The target is a cupin domain-containing protein from Bacillaceae.

Target sequence: MEIKNISDFTNDNKVLKKVVYRTDYSTTVLVKLAPGGEVAEHNHPKHDIFVQVVGGEVKFVVNGEEHELSKDHLLRLEGHEKVSLQNNTEADATVYIILSKQ

Starting antibody Fv, with its heavy chain (HC) and light chain (LC) each numbered sequentially: VH: QVQLVQSGAEVKKPGASVKVSCKASGYDFTSPLTHWVRQAPGQGLEWMGWIHRKRDDTNYAQKFQGRVTMTRDTSISTAYMELSRLRSDDTAVYYCARALVLIGGGYYYYFAYWGQGTLVTVSS VL: DIQMTQSPSSLSASVGDRVTITCRASQSIGLYLNWYQQKPGKAPKLLIYAASNLESGVPSRFSGSGSGTDFTLTISSLQPEDFATYYCQQSYNLTYTFGQGTKVEIK

The predicted pose of the binder on its target:
């Protein structure tokens, strides 16, 4: 059993992208975005992707379509889908991502 | 609510620099960015950029890249805007501003609090 | 930077007239648009936020509409105190660009 607190992952930069847990079948990632922070377009082949916006608002661009998601929004992506993230707000934003092997 | 008090008017020669201060006081629910906006006589409002209140993080309008520097002193709740290599067309009133947010279907920011303005005159 | 274009740059109108000011963004900004009123020697005052929401204390003769790239500020019946310059401002991408302004003069 491993317990961690999201507040312990401090972000001194525009973007924090940190692996929280890794198992044989899953990787979990915490993303923190300061105002203007971005994660460039990417995908995760051979994975199912599950996302929770933990705080703030993040613009997700998926297959060229823009989605402004905020606290408690949940998103599921197929691994082939391309996604980028941008924080266009004056508040910090936090996203938790689970990458599950297919 | 928050009150923004700016430094006094300044007269400068071309080629000099000016540094305007903006001190925040009172109860501050505003977002963490301090914005700077200027207005030349008879002209429109021109957004110059912002500085984050806690991080060393800035964003400058393209027009001012390389001439503007924004800094802060958190111990006295003060933001600074410095404009270098002054020209006569930099004569303007310089404002600091803070935003409030409406959260509902999106994060909607508006400049709710403005400093009183600082006139900077650049003349020979 | 997102460019904001206001029209007209100035206008003259009589008390009681309906006044319409437009603002166009160089790209879609959704509802992320504010309108400000500025009188000589004063800091700008917020009128409308999020395209259509009236700020507290602003008279109901002011209204805003639009989304995406095209926005309108309307004064339904112009009053003497409405002599001022009006600015739109986008708040979409943390660069907070203003329109050029529209000066409203009373005949």

Nothing here is measured in a lab: every structure is computed, and every effect is judged from a prediction of the interface.

After HC S31T and HC D56G, the binder is predicted to lose affinity relative to the starting design, our first baseline. HC S31, in CDR-H1, hydrogen-bonds to and rests against the target's loop residue E90, while HC D56, in CDR-H2, has no lasting target contact. The variant cannot be placed reliably on the target, so there are no new contacts to read, and either replacement could be responsible.

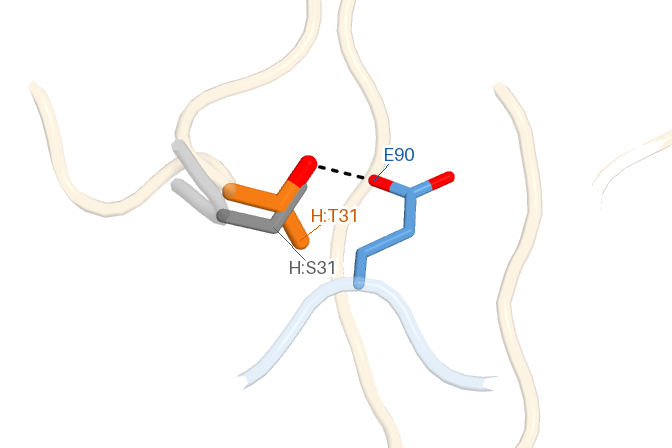
HC S31T beside target E90, with the old side chain in gray, the new one in orange and the target in blue. Throughout, dashed lines are the polar contacts of just the one model drawn; some don't hold up in repeat predictions, and the text doesn't count them.

The way I read the prediction, HC Y107L with HC Y109F is a non-event for binding, so the baseline stays. Both sit in CDR-H3. HC L107 keeps the tyrosine's contacts with target G56 and E57, including a backbone hydrogen bond to E57, but loses target T89. HC F109 gives up hydrogen bonds to the backbone of target E90 and A91, and lies against T89, E90 and A91. Both hydroxyls may be dispensable, or the two effects may cancel.

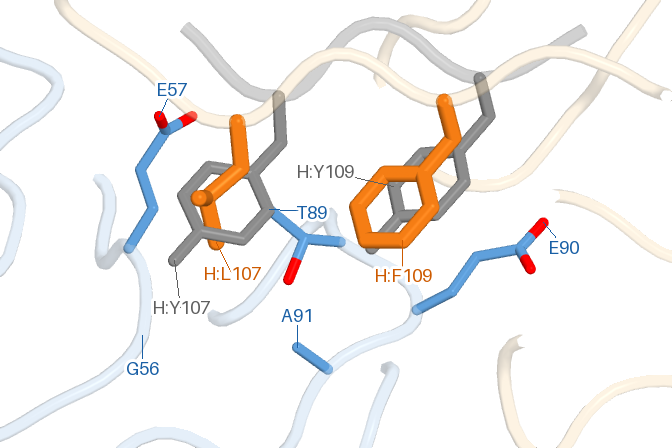
HC Y107L and HC Y109F with target G56, E57, T89, E90 and A91.

Assuming the binder acquires HC L33Y and HC Y109Q, the complex is expected to be far less stable. In the baseline, HC L33 of CDR-H1 and HC Y109 both lean on target E90, and the variant has no dependable binding geometry. A larger ring at HC 33 could crowd E90, while glutamine at HC 109 removes a broad aromatic surface.

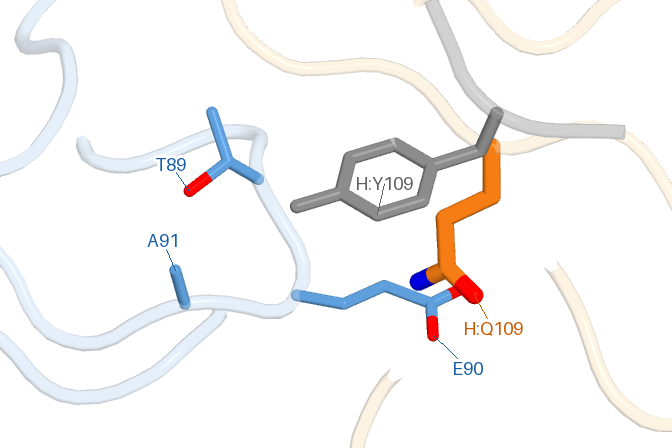
HC Y109Q laid onto the baseline's pose, near target T89, E90 and A91.

Pairing HC L33V with HC Y109Q greatly weakens predicted binding. Again the model finds no convincing arrangement, this time with a smaller side chain at HC 33. The shared glutamine is a natural suspect, but both variants also remove the leucine that touches target E90, so neither replacement is isolated.

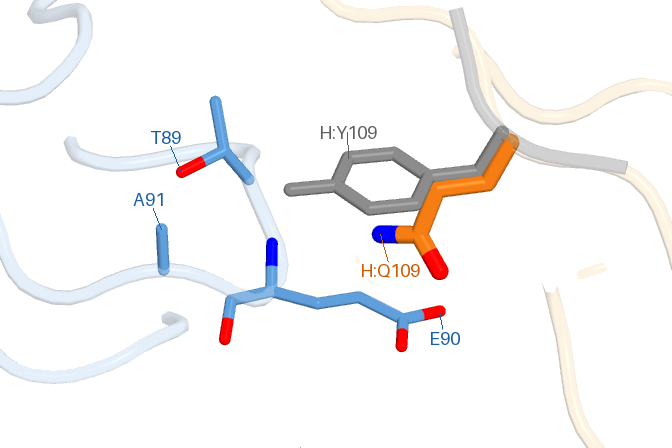
HC Y109Q from the HC L33V variant, overlaid on the baseline's pose with target T89, E90 and A91.

With HC A99H, the modelled binder holds the target much less firmly. This alanine, at the base of CDR-H3, only grazes target E90, and with histidine there the complex cannot be placed with confidence. A faint contact need not mean spare room: the ring probably crowds E90 or the binder residues around it.

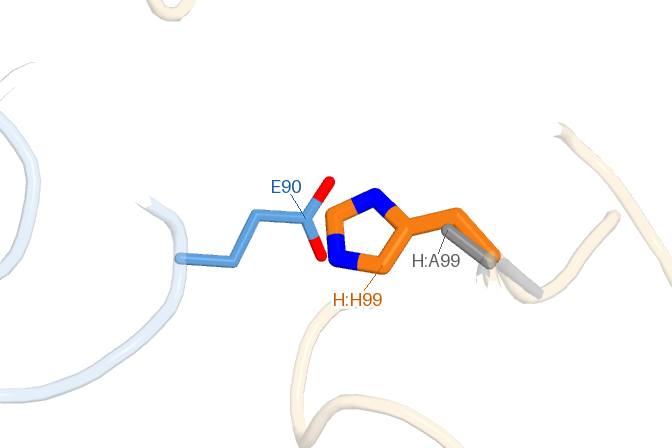
HC A99H superimposed on the baseline's pose beside target E90.

After HC D57T and HC G106Y, the binder shows a predicted gain in affinity, and this variant becomes the baseline. In CDR-H2, threonine gives up the aspartate's salt bridge to target K14 but still touches that lysine. In CDR-H3, where glycine only brushed target E57, tyrosine now lies against the strand residues E57 and E68. HC G105 also gains a backbone hydrogen bond to target S70, and HC Y107 reaches target A91. The added surface plausibly outweighs the lost salt bridge, though the two replacements are not tested separately.

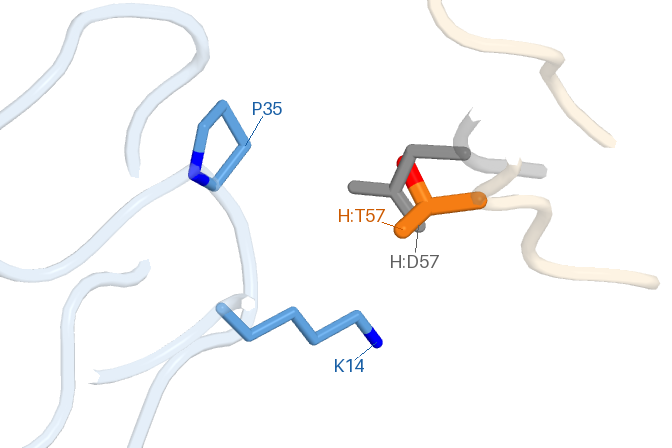
HC D57T with target K14 and P35.

As I read the model, HC Y107L with LC Y32K is a gain for binding, and both enter the baseline. HC L107 loses target A91 but keeps G56, E57, T89 and the backbone hydrogen bond. In CDR-L1, lysine turns a hydrogen bond with target E57 into a salt bridge, a good match for this acidic patch. Nearby, HC Y106 adds a hydrogen bond to the backbone of target E68 and a contact with S70, while LC Y92 settles against E68. The charge pair is an appealing explanation, but the gain belongs to both replacements together.

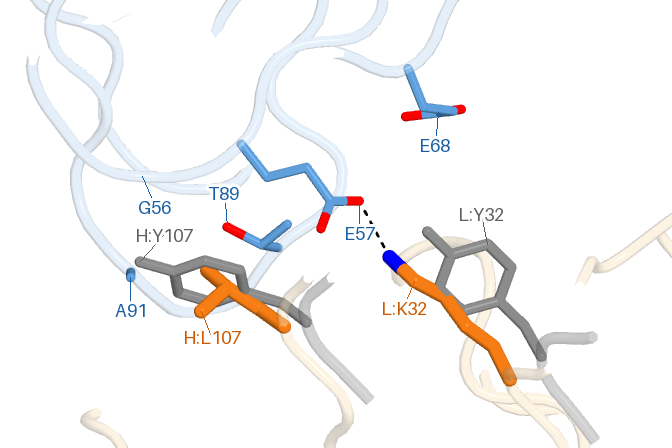
HC Y107L and LC Y32K with target G56, E57, E68, T89 and A91.

Should the binder acquire HC H35D, the computed complex becomes far less stable. HC H35, at the end of CDR-H1, hydrogen-bonds to target E90, and the aspartate variant has no trustworthy placement. The likely reason is that a hydrogen-bond partner has given way to a negative charge facing another negative charge.

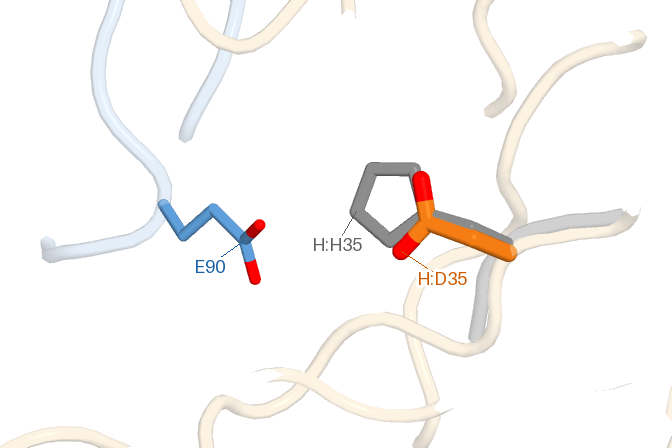
HC H35D laid onto the baseline's pose next to target E90.

Combining HC H35R with LC Y96H weakens predicted binding. Arginine does form a salt bridge with target E90. In CDR-L3, however, histidine hardly reaches the glutamate that LC Y96 both hydrogen-bonded to and pressed against. Losing the tyrosine may cost more than the charge pair returns, or arginine may be too bulky here. A new salt bridge does not guarantee a better design.

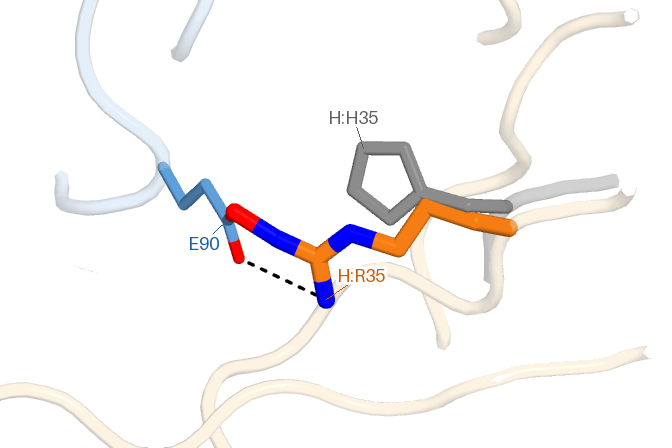
HC H35R beside target E90.

With HC Y109F alone, the binder is predicted to hold the target more firmly, and the replacement joins the baseline. The hydrogen bonds to the backbone of target E90 and A91 go, and the ring lies against T89, E90 and A91. HC H35 now also presses on E90, while HC L107 loses target T89 and LC N93 loses target N88. Perhaps the ring seats better without a hydroxyl to accommodate. This replacement was part of a neutral pair earlier, so its value may depend on its surroundings.

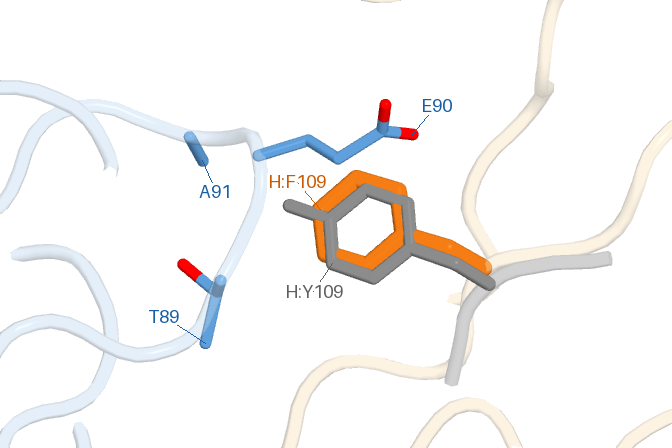
HC Y109F against target T89, E90 and A91.

After HC S31T and HC G105I, the binder is expected to lose affinity relative to the baseline. HC T31 keeps serine's hydrogen bond and contact with target E90, and HC I105 keeps the backbone hydrogen bond to target S70, so the contacts do not explain the loss. One possibility is that branched isoleucine restricts a CDR-H3 shape that glycine adopts easily.

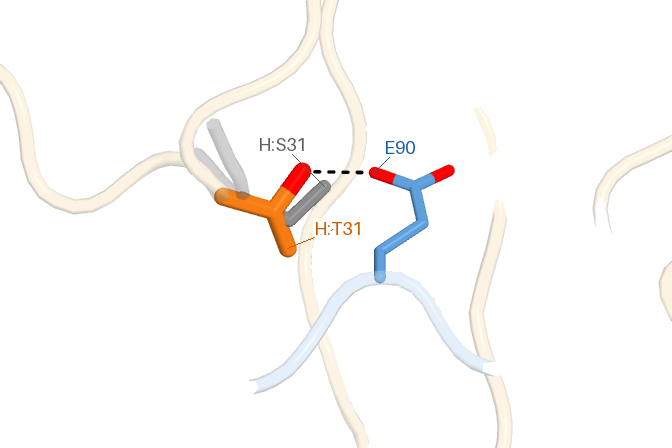
HC S31T, from the variant carrying HC G105I, beside target E90.

To my eye, HC S31T with HC L100E is a non-event for predicted binding, and neither is kept. Threonine now only skims target E90, without the hydrogen bond, and HC 100 in CDR-H3 makes no persistent target contact as either leucine or glutamate. HC H35 loses its close packing with E90, while HC R55 gains a hydrogen bond to the backbone of target D12. Threonine at HC 31 can evidently be tolerated, which casts some suspicion on its partners in the earlier losses.

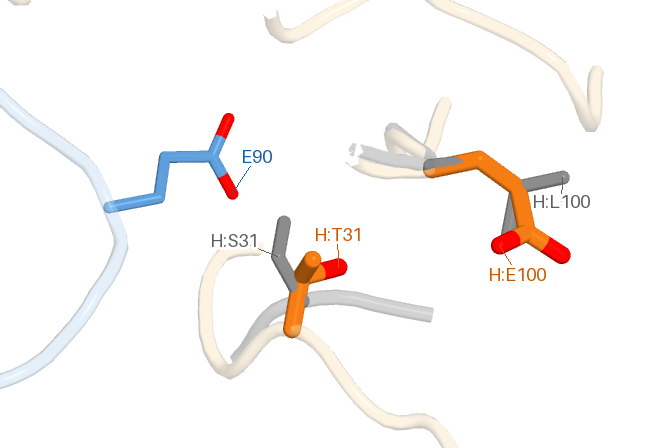
HC S31T, from the variant carrying HC L100E, beside target E90.

Assuming the binder takes on HC V101I and HC F109Y, the modelled complex is much less stable. HC V101, in CDR-H3, had no regular contact, whereas isoleucine reaches target E90 and A91. The restored HC Y109 touches T89 and E90 but not A91, and does not recover its former hydrogen bonds. HC L107 regains target T89, and LC Y92 loses target E68. Undoing a helpful replacement probably accounts for some of the loss, and the two larger side chains may compete for space near A91.

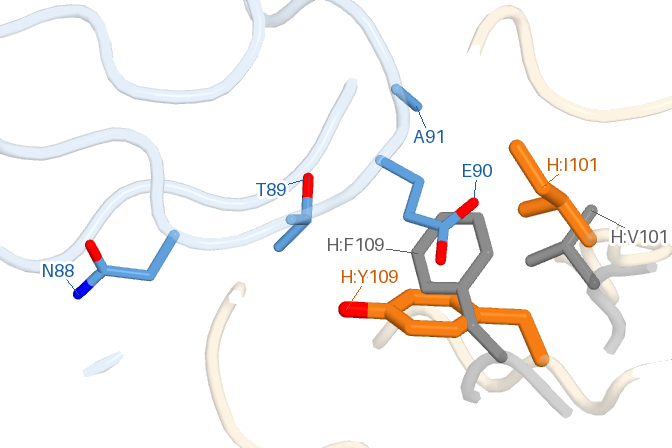
HC F109Y and HC V101I with target N88, T89, E90 and A91.

Together, HC Y106Q and HC L107D sharply weaken predicted binding. In the baseline, HC Y106 covers target E57, E68, S70 and H73, and HC L107 lies against G56 and E57. The variant cannot be positioned reliably. It removes two large packing surfaces and brings an acid toward E57, and either could be costly.

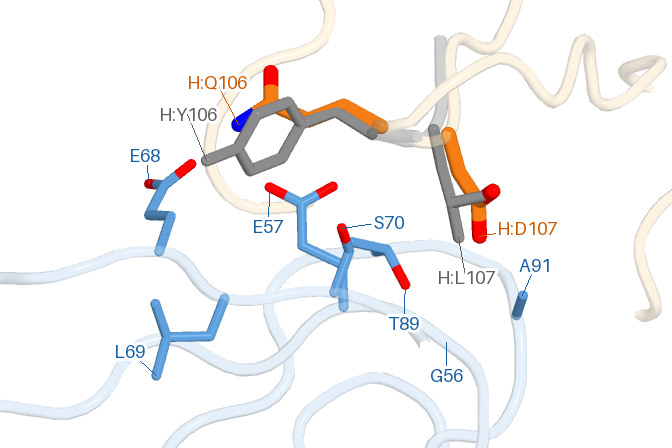
HC Y106Q and HC L107D with target G56, E57, E68, L69, S70, T89 and A91.

With HC F109E, the binder is predicted to hold the target less firmly. Glutamate still touches target T89 and E90 and hydrogen-bonds to the backbone of E90, but loses A91. New contacts from HC R55 to target N11 and D12, and from HC L107 to T89, do not compensate. The lost ring and a negative charge near E90 are the likely costs.

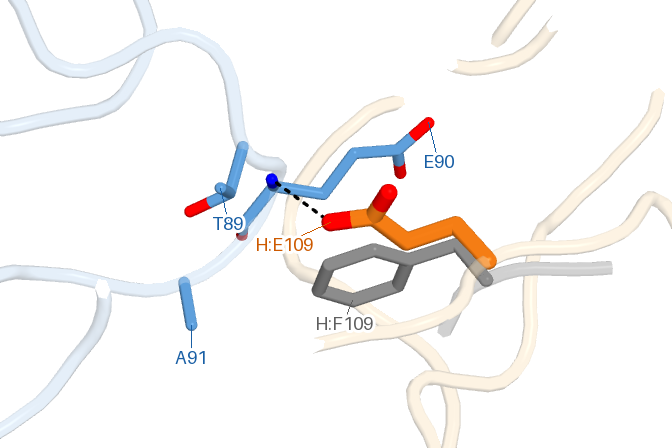
HC F109E with target T89, E90 and A91.

After HC Y106F and LC L94M, the binder shows a predicted loss in affinity. Phenylalanine keeps target E57, E68 and S70 and picks up L69, but loses H73 and the hydrogen bond to the backbone of E68. In CDR-L3, methionine touches the same target residues as leucine: P35, N88, T89 and E90. HC R55 adds a hydrogen bond to the backbone of target N11. The missing hydroxyl is the more visible cost, although the more flexible methionine may contribute.

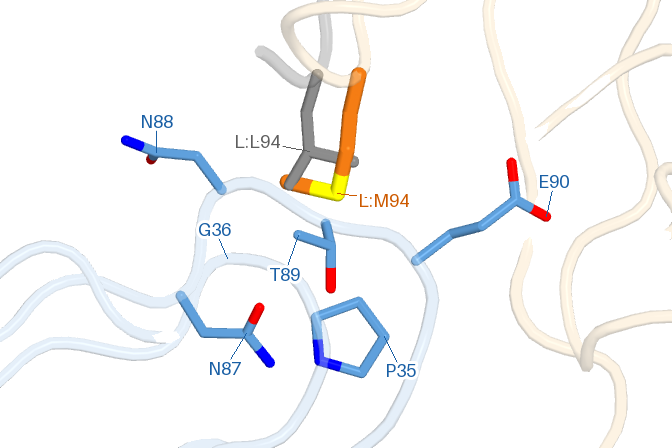
LC L94M with target P35, G36, N87, N88, T89 and E90.

The best design overall carries HC D57T, HC G106Y, HC Y107L, HC Y109F and LC Y32K. It is predicted to bind far better than the starting design, with moderate confidence in its modelled interface.

Final sequence: VH: QVQLVQSGAEVKKPGASVKVSCKASGYDFTSPLTHWVRQAPGQGLEWMGWIHRKRDTTNYAQKFQGRVTMTRDTSISTAYMELSRLRSDDTAVYYCARALVLIGGYLYFYFAYWGQGTLVTVSS VL: DIQMTQSPSSLSASVGDRVTITCRASQSIGLKLNWYQQKPGKAPKLLIYAASNLESGVPSRFSGSGSGTDFTLTISSLQPEDFATYYCQQSYNLTYTFGQGTKVEIK

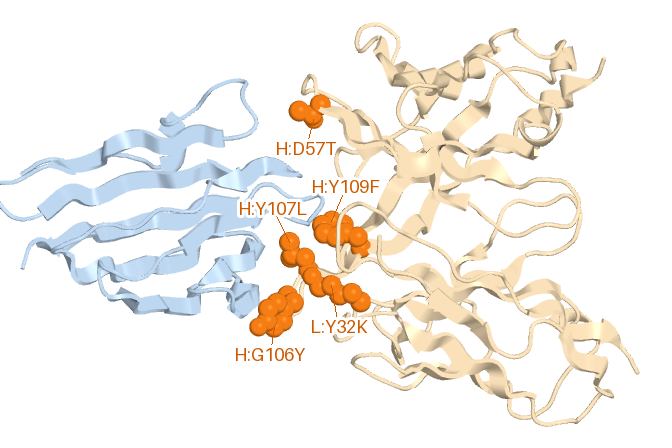
The whole final complex, with the target in pale blue, the binder in pale orange and the side chains that differ from the start as orange spheres.

The predictions favor a binder that closely surrounds the target's E90 loop. HC S31, HC H35 and LC Y96 supply hydrogen bonds to the glutamate, while HC L33, LC L94 and HC F109 supply nonpolar surface. Phenylalanine is preferred to tyrosine or glutamate at HC 109, and HC 99 appears to need a small side chain.

Along the target's acidic strands at E57 and E68, the favored combination is tyrosine at HC 106, leucine at HC 107 and lysine at LC 32, supported by LC Y92 and by backbone hydrogen bonds from HC G105 and HC L107. At the other edge, HC H52 meets target P35 and HC R55 pairs with target D92, though neither is varied here. The salt bridge to target K14 appears expendable.

The predictions argue against placing acids beside target E90 and probably E57, adding bulk around E90, or trading the large CDR-H3 packing residues for polar ones.